The target is an AtpZ/AtpI family protein from Shewanella.

Target sequence: MSANEQVELAAVKRSMVMTQVVGLPGTIMIGFGIYGLWGYGRELHSFLADPINCYGLLAVGGLIALWESIKIIKLAKRRKQLEDQLAK

Starting binder sequence: SPAERAFLRLAKRLYDIAPFVLELLERLRERLEEELAGSGGGSPALAWKIRAIELLIAYFRYRIERWEEVIEELEEEIEEEEEEEEEEEEED

All structures and binding effects here are computed rather than measured.

The first variant mutates binder lysine 49 to phenylalanine and glutamate 73 to tyrosine. Lys49 rests against target Trp38, and Glu73 against target Val17. If both mutations are introduced, binding is predicted to weaken greatly. No reliable bound structure emerges. Either ring may be too bulky for its site, and the starting binder remains the template.

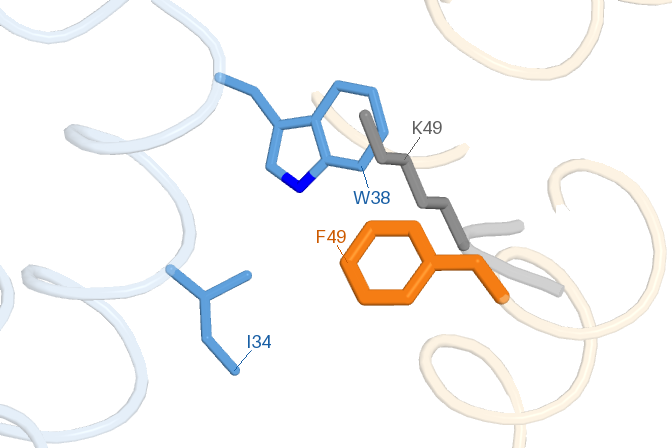
Lysine 49 to phenylalanine near target Ile34 and Trp38, with the old side chain gray, the new one orange and target residues blue. Each close-up shows one of several predicted models, with close polar atoms joined by dashes; the text goes by what most predictions agree on, which may be fewer bonds.

Next come alanine 52 to leucine and arginine 63 to leucine. Ala52 touches target Trp38, while Arg63 hydrogen-bonds to the target's Thr27 and Gln20 backbone and forms a salt bridge with its Glu68. Applied to the template, the pair strongly disfavors predicted binding. The binder's placement becomes uncertain. Leucine can make none of arginine's polar bonds, a plausible cause, though crowding at 52 could contribute.

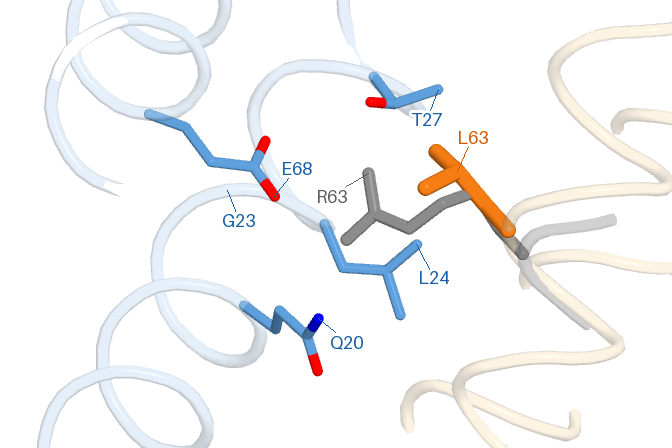
Arginine 63 to leucine, with target Gln20, Thr27 and Glu68.

Another variant combines phenylalanine 7 to proline, leucine 28 to tyrosine and arginine 63 to phenylalanine. Phe7 covers target Met18, Val21 and Val22, Leu28 meets target Tyr35 and Trp38, and Arg63 makes the bonds just described. The combination appears highly detrimental to modelled binding. No dependable complex forms. The polar bonds are again impossible and proline tends to disrupt helices, so several causes are plausible.

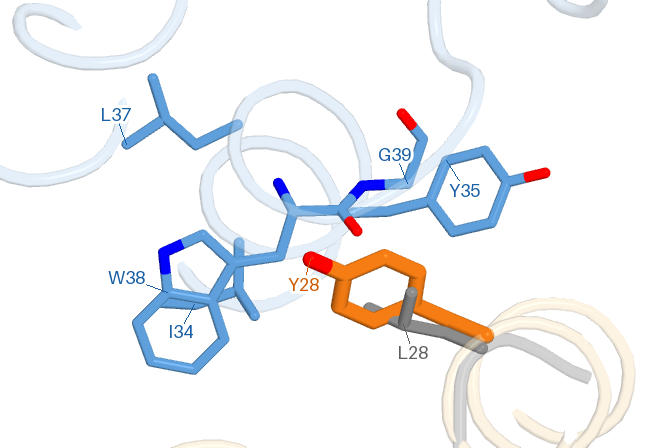
Leucine 28 to tyrosine, overlaid on the earlier design's pose, near target Tyr35 and Trp38.

Arginine 31 to glutamate is paired with lysine 49 to phenylalanine. Arg31 lies against target Tyr40 and forms a salt bridge with target Glu43, and Lys49 touches target Trp38. The predicted affinity trails the template's by a wide margin. There is no trustworthy structure to inspect. Glu31 might repel target Glu43, but both variants carrying Phe49 fare badly, so it is also suspect.

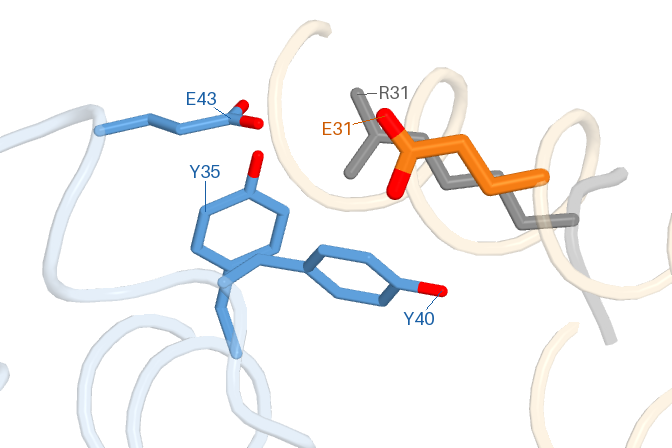
Arginine 31 to glutamate, with target Tyr35, Tyr40 and Glu43.

Glutamate 81 to valine replaces a binder residue that forms a salt bridge with target Arg14. Calculations indicate that the mutation is roughly neutral toward complex formation. Val81 makes no lasting contact, suggesting that this peripheral bridge is dispensable, perhaps because binder Glu77 also pairs with that arginine. The template is unchanged.

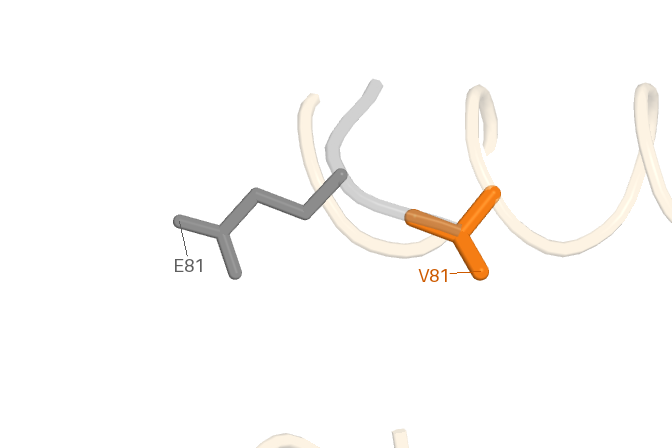
Glutamate 81 to valine, with the old binder overlaid on the new pose and no target residue close enough to draw.

Leucine 74 to isoleucine alters a side chain resting on target Met18. If it is introduced, binding is expected to stay about the same. Ile74 touches target Val17 instead, apparently trading one hydrophobic contact for a comparable one, and is not kept.

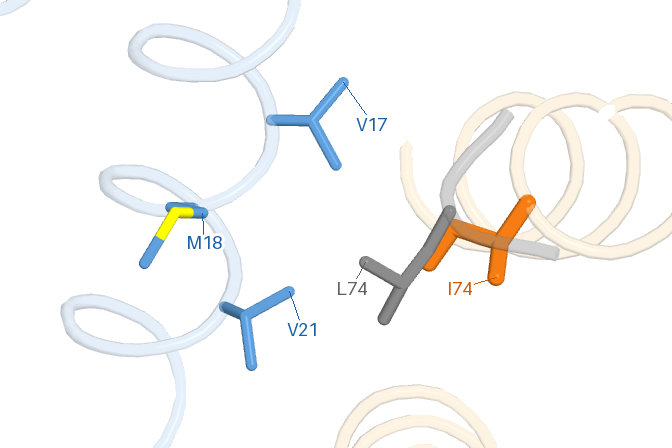
Leucine 74 to isoleucine, with target Val17, Met18 and Val21.

Tryptophan 67 to glutamine changes a residue lying against target Leu24. Applied to the template, it strongly favors predicted binding. Gln67 still touches that leucine, while binder Leu10 gains contact with target Val21 and binder Ala18 with target Ile28. Removing the bulky ring probably lets the binder's first helix settle closer. This variant becomes the template.

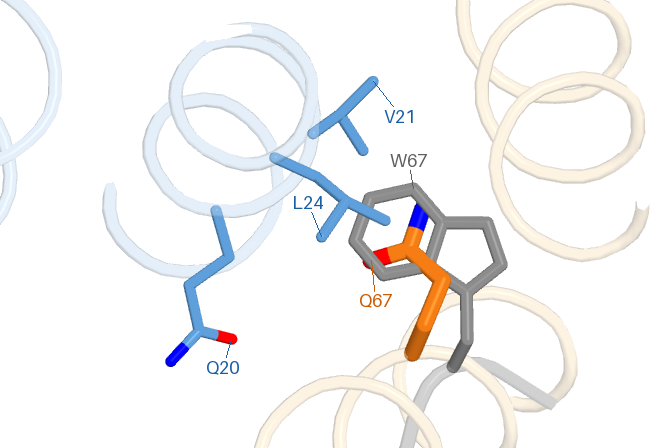
Tryptophan 67 to glutamine, with target Gln20, Val21 and Leu24.

Arginine 31 to leucine follows. In the current template, Arg31 touches target Tyr40 without a steady salt bridge. The mutation appears inconsequential for modelled binding. Leu31 keeps the tyrosine contact, and binder Leu28 also reaches target Ile34. A nonpolar chain seems to serve as well as arginine here, and the template stays.

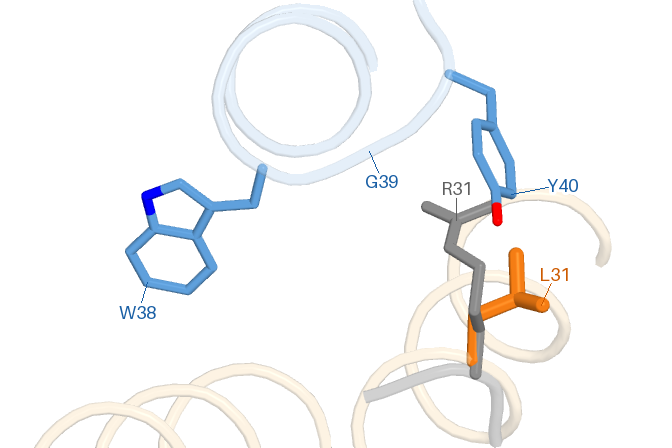
Arginine 31 to leucine, with target Trp38, Gly39 and Tyr40.

Glutamate 4 to leucine comes with leucine 10 to tyrosine. Glu4 now forms a salt bridge with target Arg14, and Leu10 touches target Val21. The predicted affinity conferred by the pair exceeds the template's. Leu4 only grazes target Arg14 and Met18, while Tyr10 stays on target Val21. The ring may cover that valine better, but the contacts do not clearly explain the gain. Both mutations enter the template.

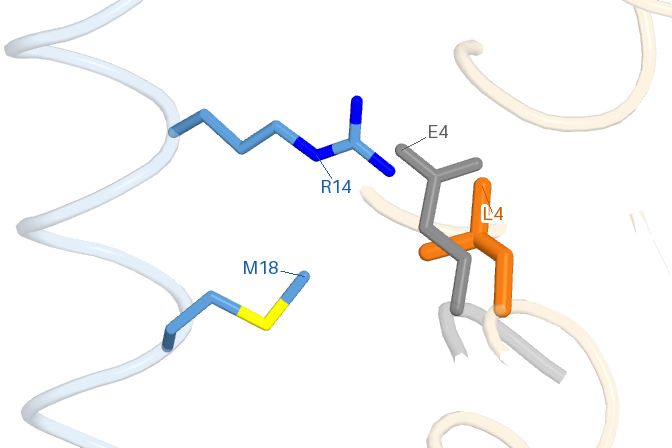
Glutamate 4 to leucine, with target Arg14 and Met18.

The next variant carries leucine 14 to glutamine, phenylalanine 60 to methionine and glutamate 81 to alanine. On the target, Leu14 contacts Val21, Leu24 and Pro25, Phe60 spans Thr27, Ile28 and Gly31, and Glu81 brushes Arg14. Calculations indicate that the set disfavors complex formation. Gln14 keeps its neighbors and hydrogen-bonds to the target's Val21 backbone, Met60 retains only target Thr27, and Ala81 has no stable contact. The new bond probably cannot offset a polar group in a greasy patch and the loss of the ring.

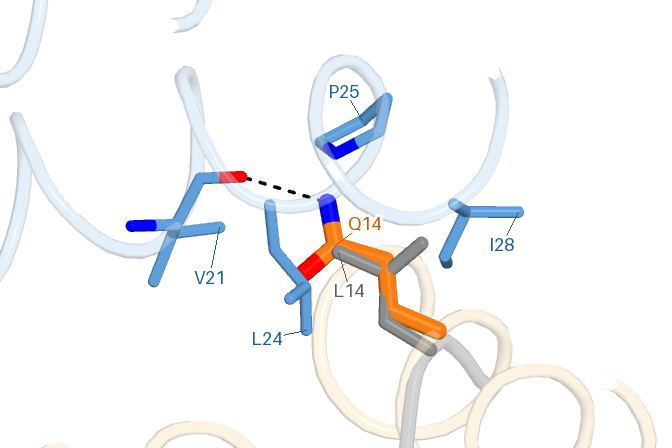
Leucine 14 to glutamine, with target Val21, Leu24, Pro25 and Ile28.

Glutamate 30 to aspartate, arginine 66 to glutamine and valine 70 to asparagine are made together. Glu30 has no steady partner, Arg66 touches and hydrogen-bonds to target Gln20, and Val70 skims target Val17, Gln20 and Val21. If all three are introduced, binding is predicted to improve. Asp30 remains unengaged and Gln66 keeps its contact without the bond. Asn70 now hydrogen-bonds to target Gln20 and sits against both valines. Its amide may suit this polar spot among hydrophobic residues, though its contribution is not isolated. All three are carried forward.

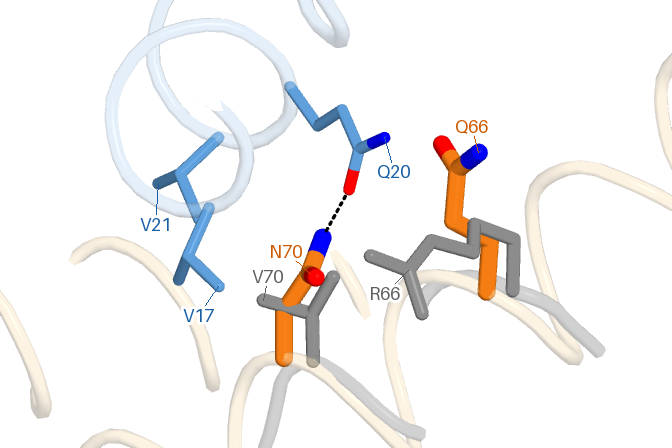
Valine 70 to asparagine and arginine 66 to glutamine, with target Val17, Gln20 and Val21.

Leucine 25 to phenylalanine accompanies glutamine 66 to arginine. Leu25 lies over target Gly31, and Gln66 against target Gln20. Applied to the template, the pair disfavors predicted binding. Phe25 stays on the glycine, and Arg66 restores its hydrogen bond. Some contacts form elsewhere, but binder Leu14 loses target Val21, and binder Ile17 and Ala18 lose target Ile28. The ring may wedge the helices apart, although reverting position 66 could also matter.

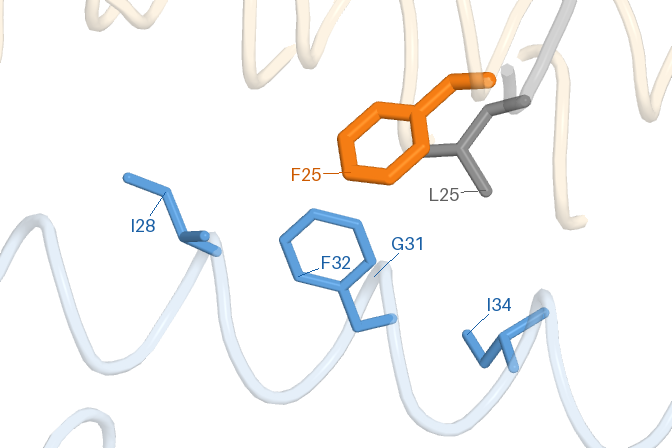
Leucine 25 to phenylalanine, with target Ile28, Gly31, Phe32 and Ile34.

Glutamate 34 to alanine is combined with alanine 52 to valine. Glu34 has no steady target contact, and Ala52 touches target Trp38. The pair appears to make little difference to modelled binding. Ala34 is likewise unengaged and Val52 keeps the tryptophan contact, suggesting room for slightly more bulk. Neither is retained.

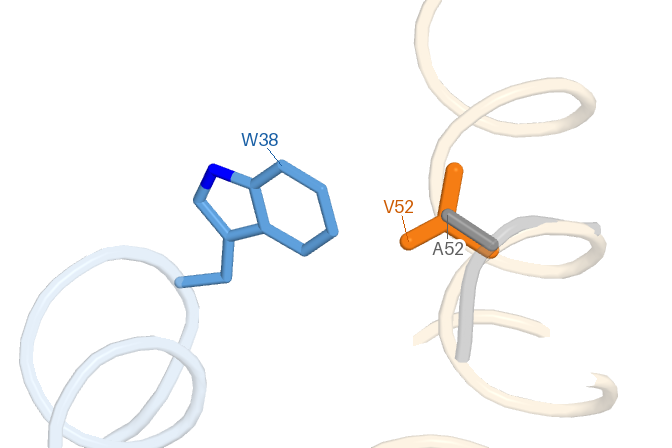
Alanine 52 to valine, with target Trp38.

Aspartate 16 to valine, alanine 18 to valine and isoleucine 53 to valine form the next variant. Asp16 has no regular partner, Ala18 meets target Ile28, and Ile53 meets target Trp38. The expected affinity roughly equals the template's. Val16 stays free, Val53 holds its contact, and Val18 adds target Leu24. Binder Leu28 gains target Ile34, but binder Phe60 loses target Ile28 and binder Asn70 loses target Val21. These shifts may cancel, and the template stays.

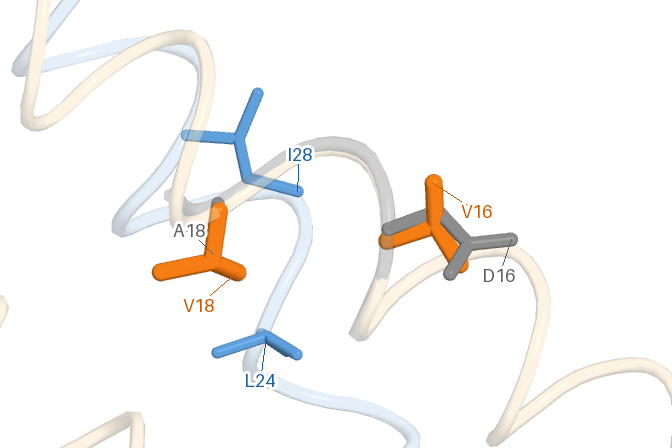
Alanine 18 to valine and aspartate 16 to valine, with target Leu24 and Ile28.

Leucine 55 to arginine changes a residue with no persistent target contact. Calculations indicate that it is about neutral toward complex formation. Arg55 finds no partner either, so its charge probably lies outside the interface. It is not adopted.

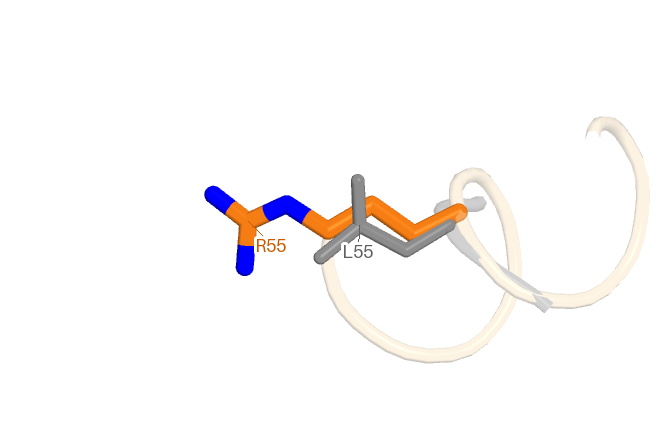
Leucine 55 to arginine, with no target residue near enough to draw.

Phenylalanine 20 to lysine joins glutamate 33 to lysine and glycine 38 to alanine. Only Phe20 steadily touches the target, at Phe32 and Leu44. If these are introduced, binding is predicted to stay about the same. None of the new residues engages the target, but binder Leu24 reaches target Leu44, perhaps compensating for the missing ring. The template is unchanged.

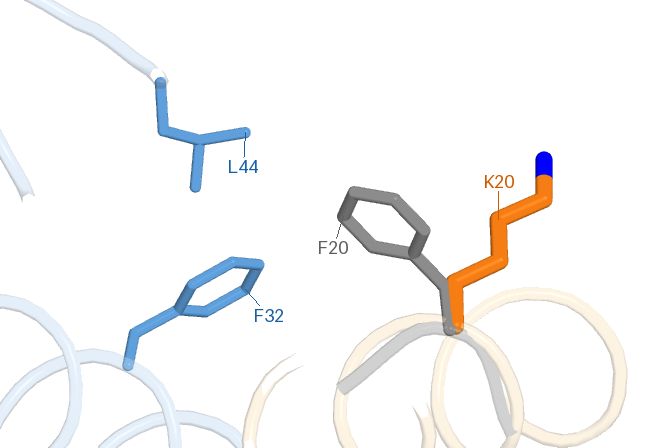
Phenylalanine 20 to lysine, with target Phe32 and Leu44.

Leucine 14 to valine is paired with arginine 63 to lysine. Leu14 contacts target Val21, Leu24 and Pro25, while Arg63 touches target Leu24 and bonds to target Gln20, Thr27 and Glu68. Applied to the template, the pair disfavors predicted binding. Val14 loses target Val21, which binder Gln67 picks up. Lys63 keeps the leucine contact and salt bridge but loses the hydrogen bonds. Charge alone may not replace arginine's branched set of donors, though the shorter valine could share responsibility.

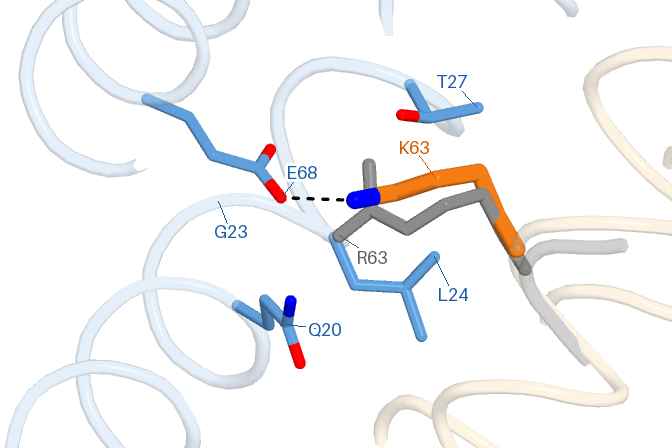
Arginine 63 to lysine, with target Gln20, Leu24, Thr27 and Glu68.

Leucine 4 to tyrosine comes with leucine 25 to serine. Leu4 grazes target Arg14 and Met18, and Leu25 covers target Gly31. The pair appears detrimental to modelled binding. Tyr4 settles on target Met18 and binder Arg31 regains its bridge to target Glu43, but Ser25 loses steady contact. Binder Ala18 and Leu56 also part from target Ile28 and Ile30, respectively. Serine may be too small and polar to fill the space over the glycine.

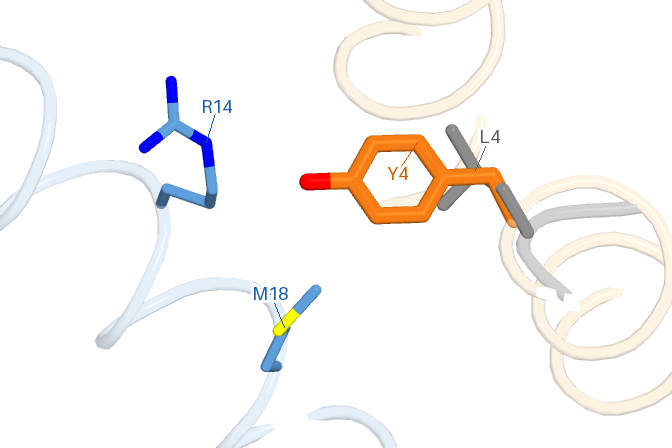
Leucine 4 to tyrosine, with target Arg14 and Met18.

The best design overall carries glutamate 4 to leucine, leucine 10 to tyrosine, glutamate 30 to aspartate, arginine 66 to glutamine, tryptophan 67 to glutamine and valine 70 to asparagine. It is predicted to bind far better than the starting binder, with a confidently modelled interface.

Final binder sequence: SPALRAFLRYAKRLYDIAPFVLELLERLRDRLEEELAGSGGGSPALAWKIRAIELLIAYFRYRIEQQEENIEELEEEIEEEEEEEEEEEEED

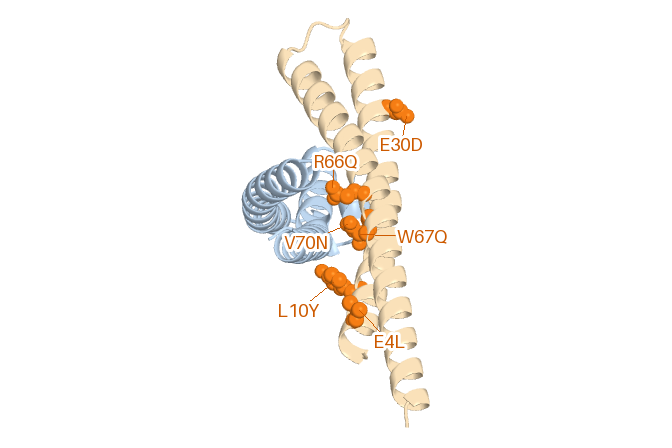
The whole final complex, with the target pale blue, the binder pale orange and side chains that differ from the start as orange spheres.

The predictions favor a largely hydrophobic face along the target's helical surface from Val17 to Trp38. Binder Phe7, Tyr10 and Leu14 surround target Val21, binder Leu25 and Phe60 cover target Gly31, and binder Leu28, Lys49, Ala52 and Ile53 enclose target Trp38. Polar groups are favored at specific sites: arginine at binder position 63 for target Gln20, Thr27 and Glu68, and apparently asparagine at 70 for target Gln20. The clearest single preference is glutamine over bulky tryptophan at 67. Binder positions 20, 31, 55, 74 and 81 tolerate at least some change.

The predictions argue against replacing binder Arg63, making Leu14 smaller or polar, removing the Phe60 ring, making Leu25 much larger or smaller, and placing phenylalanine at 49. Each of these cautions comes from variants with several mutations, so the individual effects remain inferred.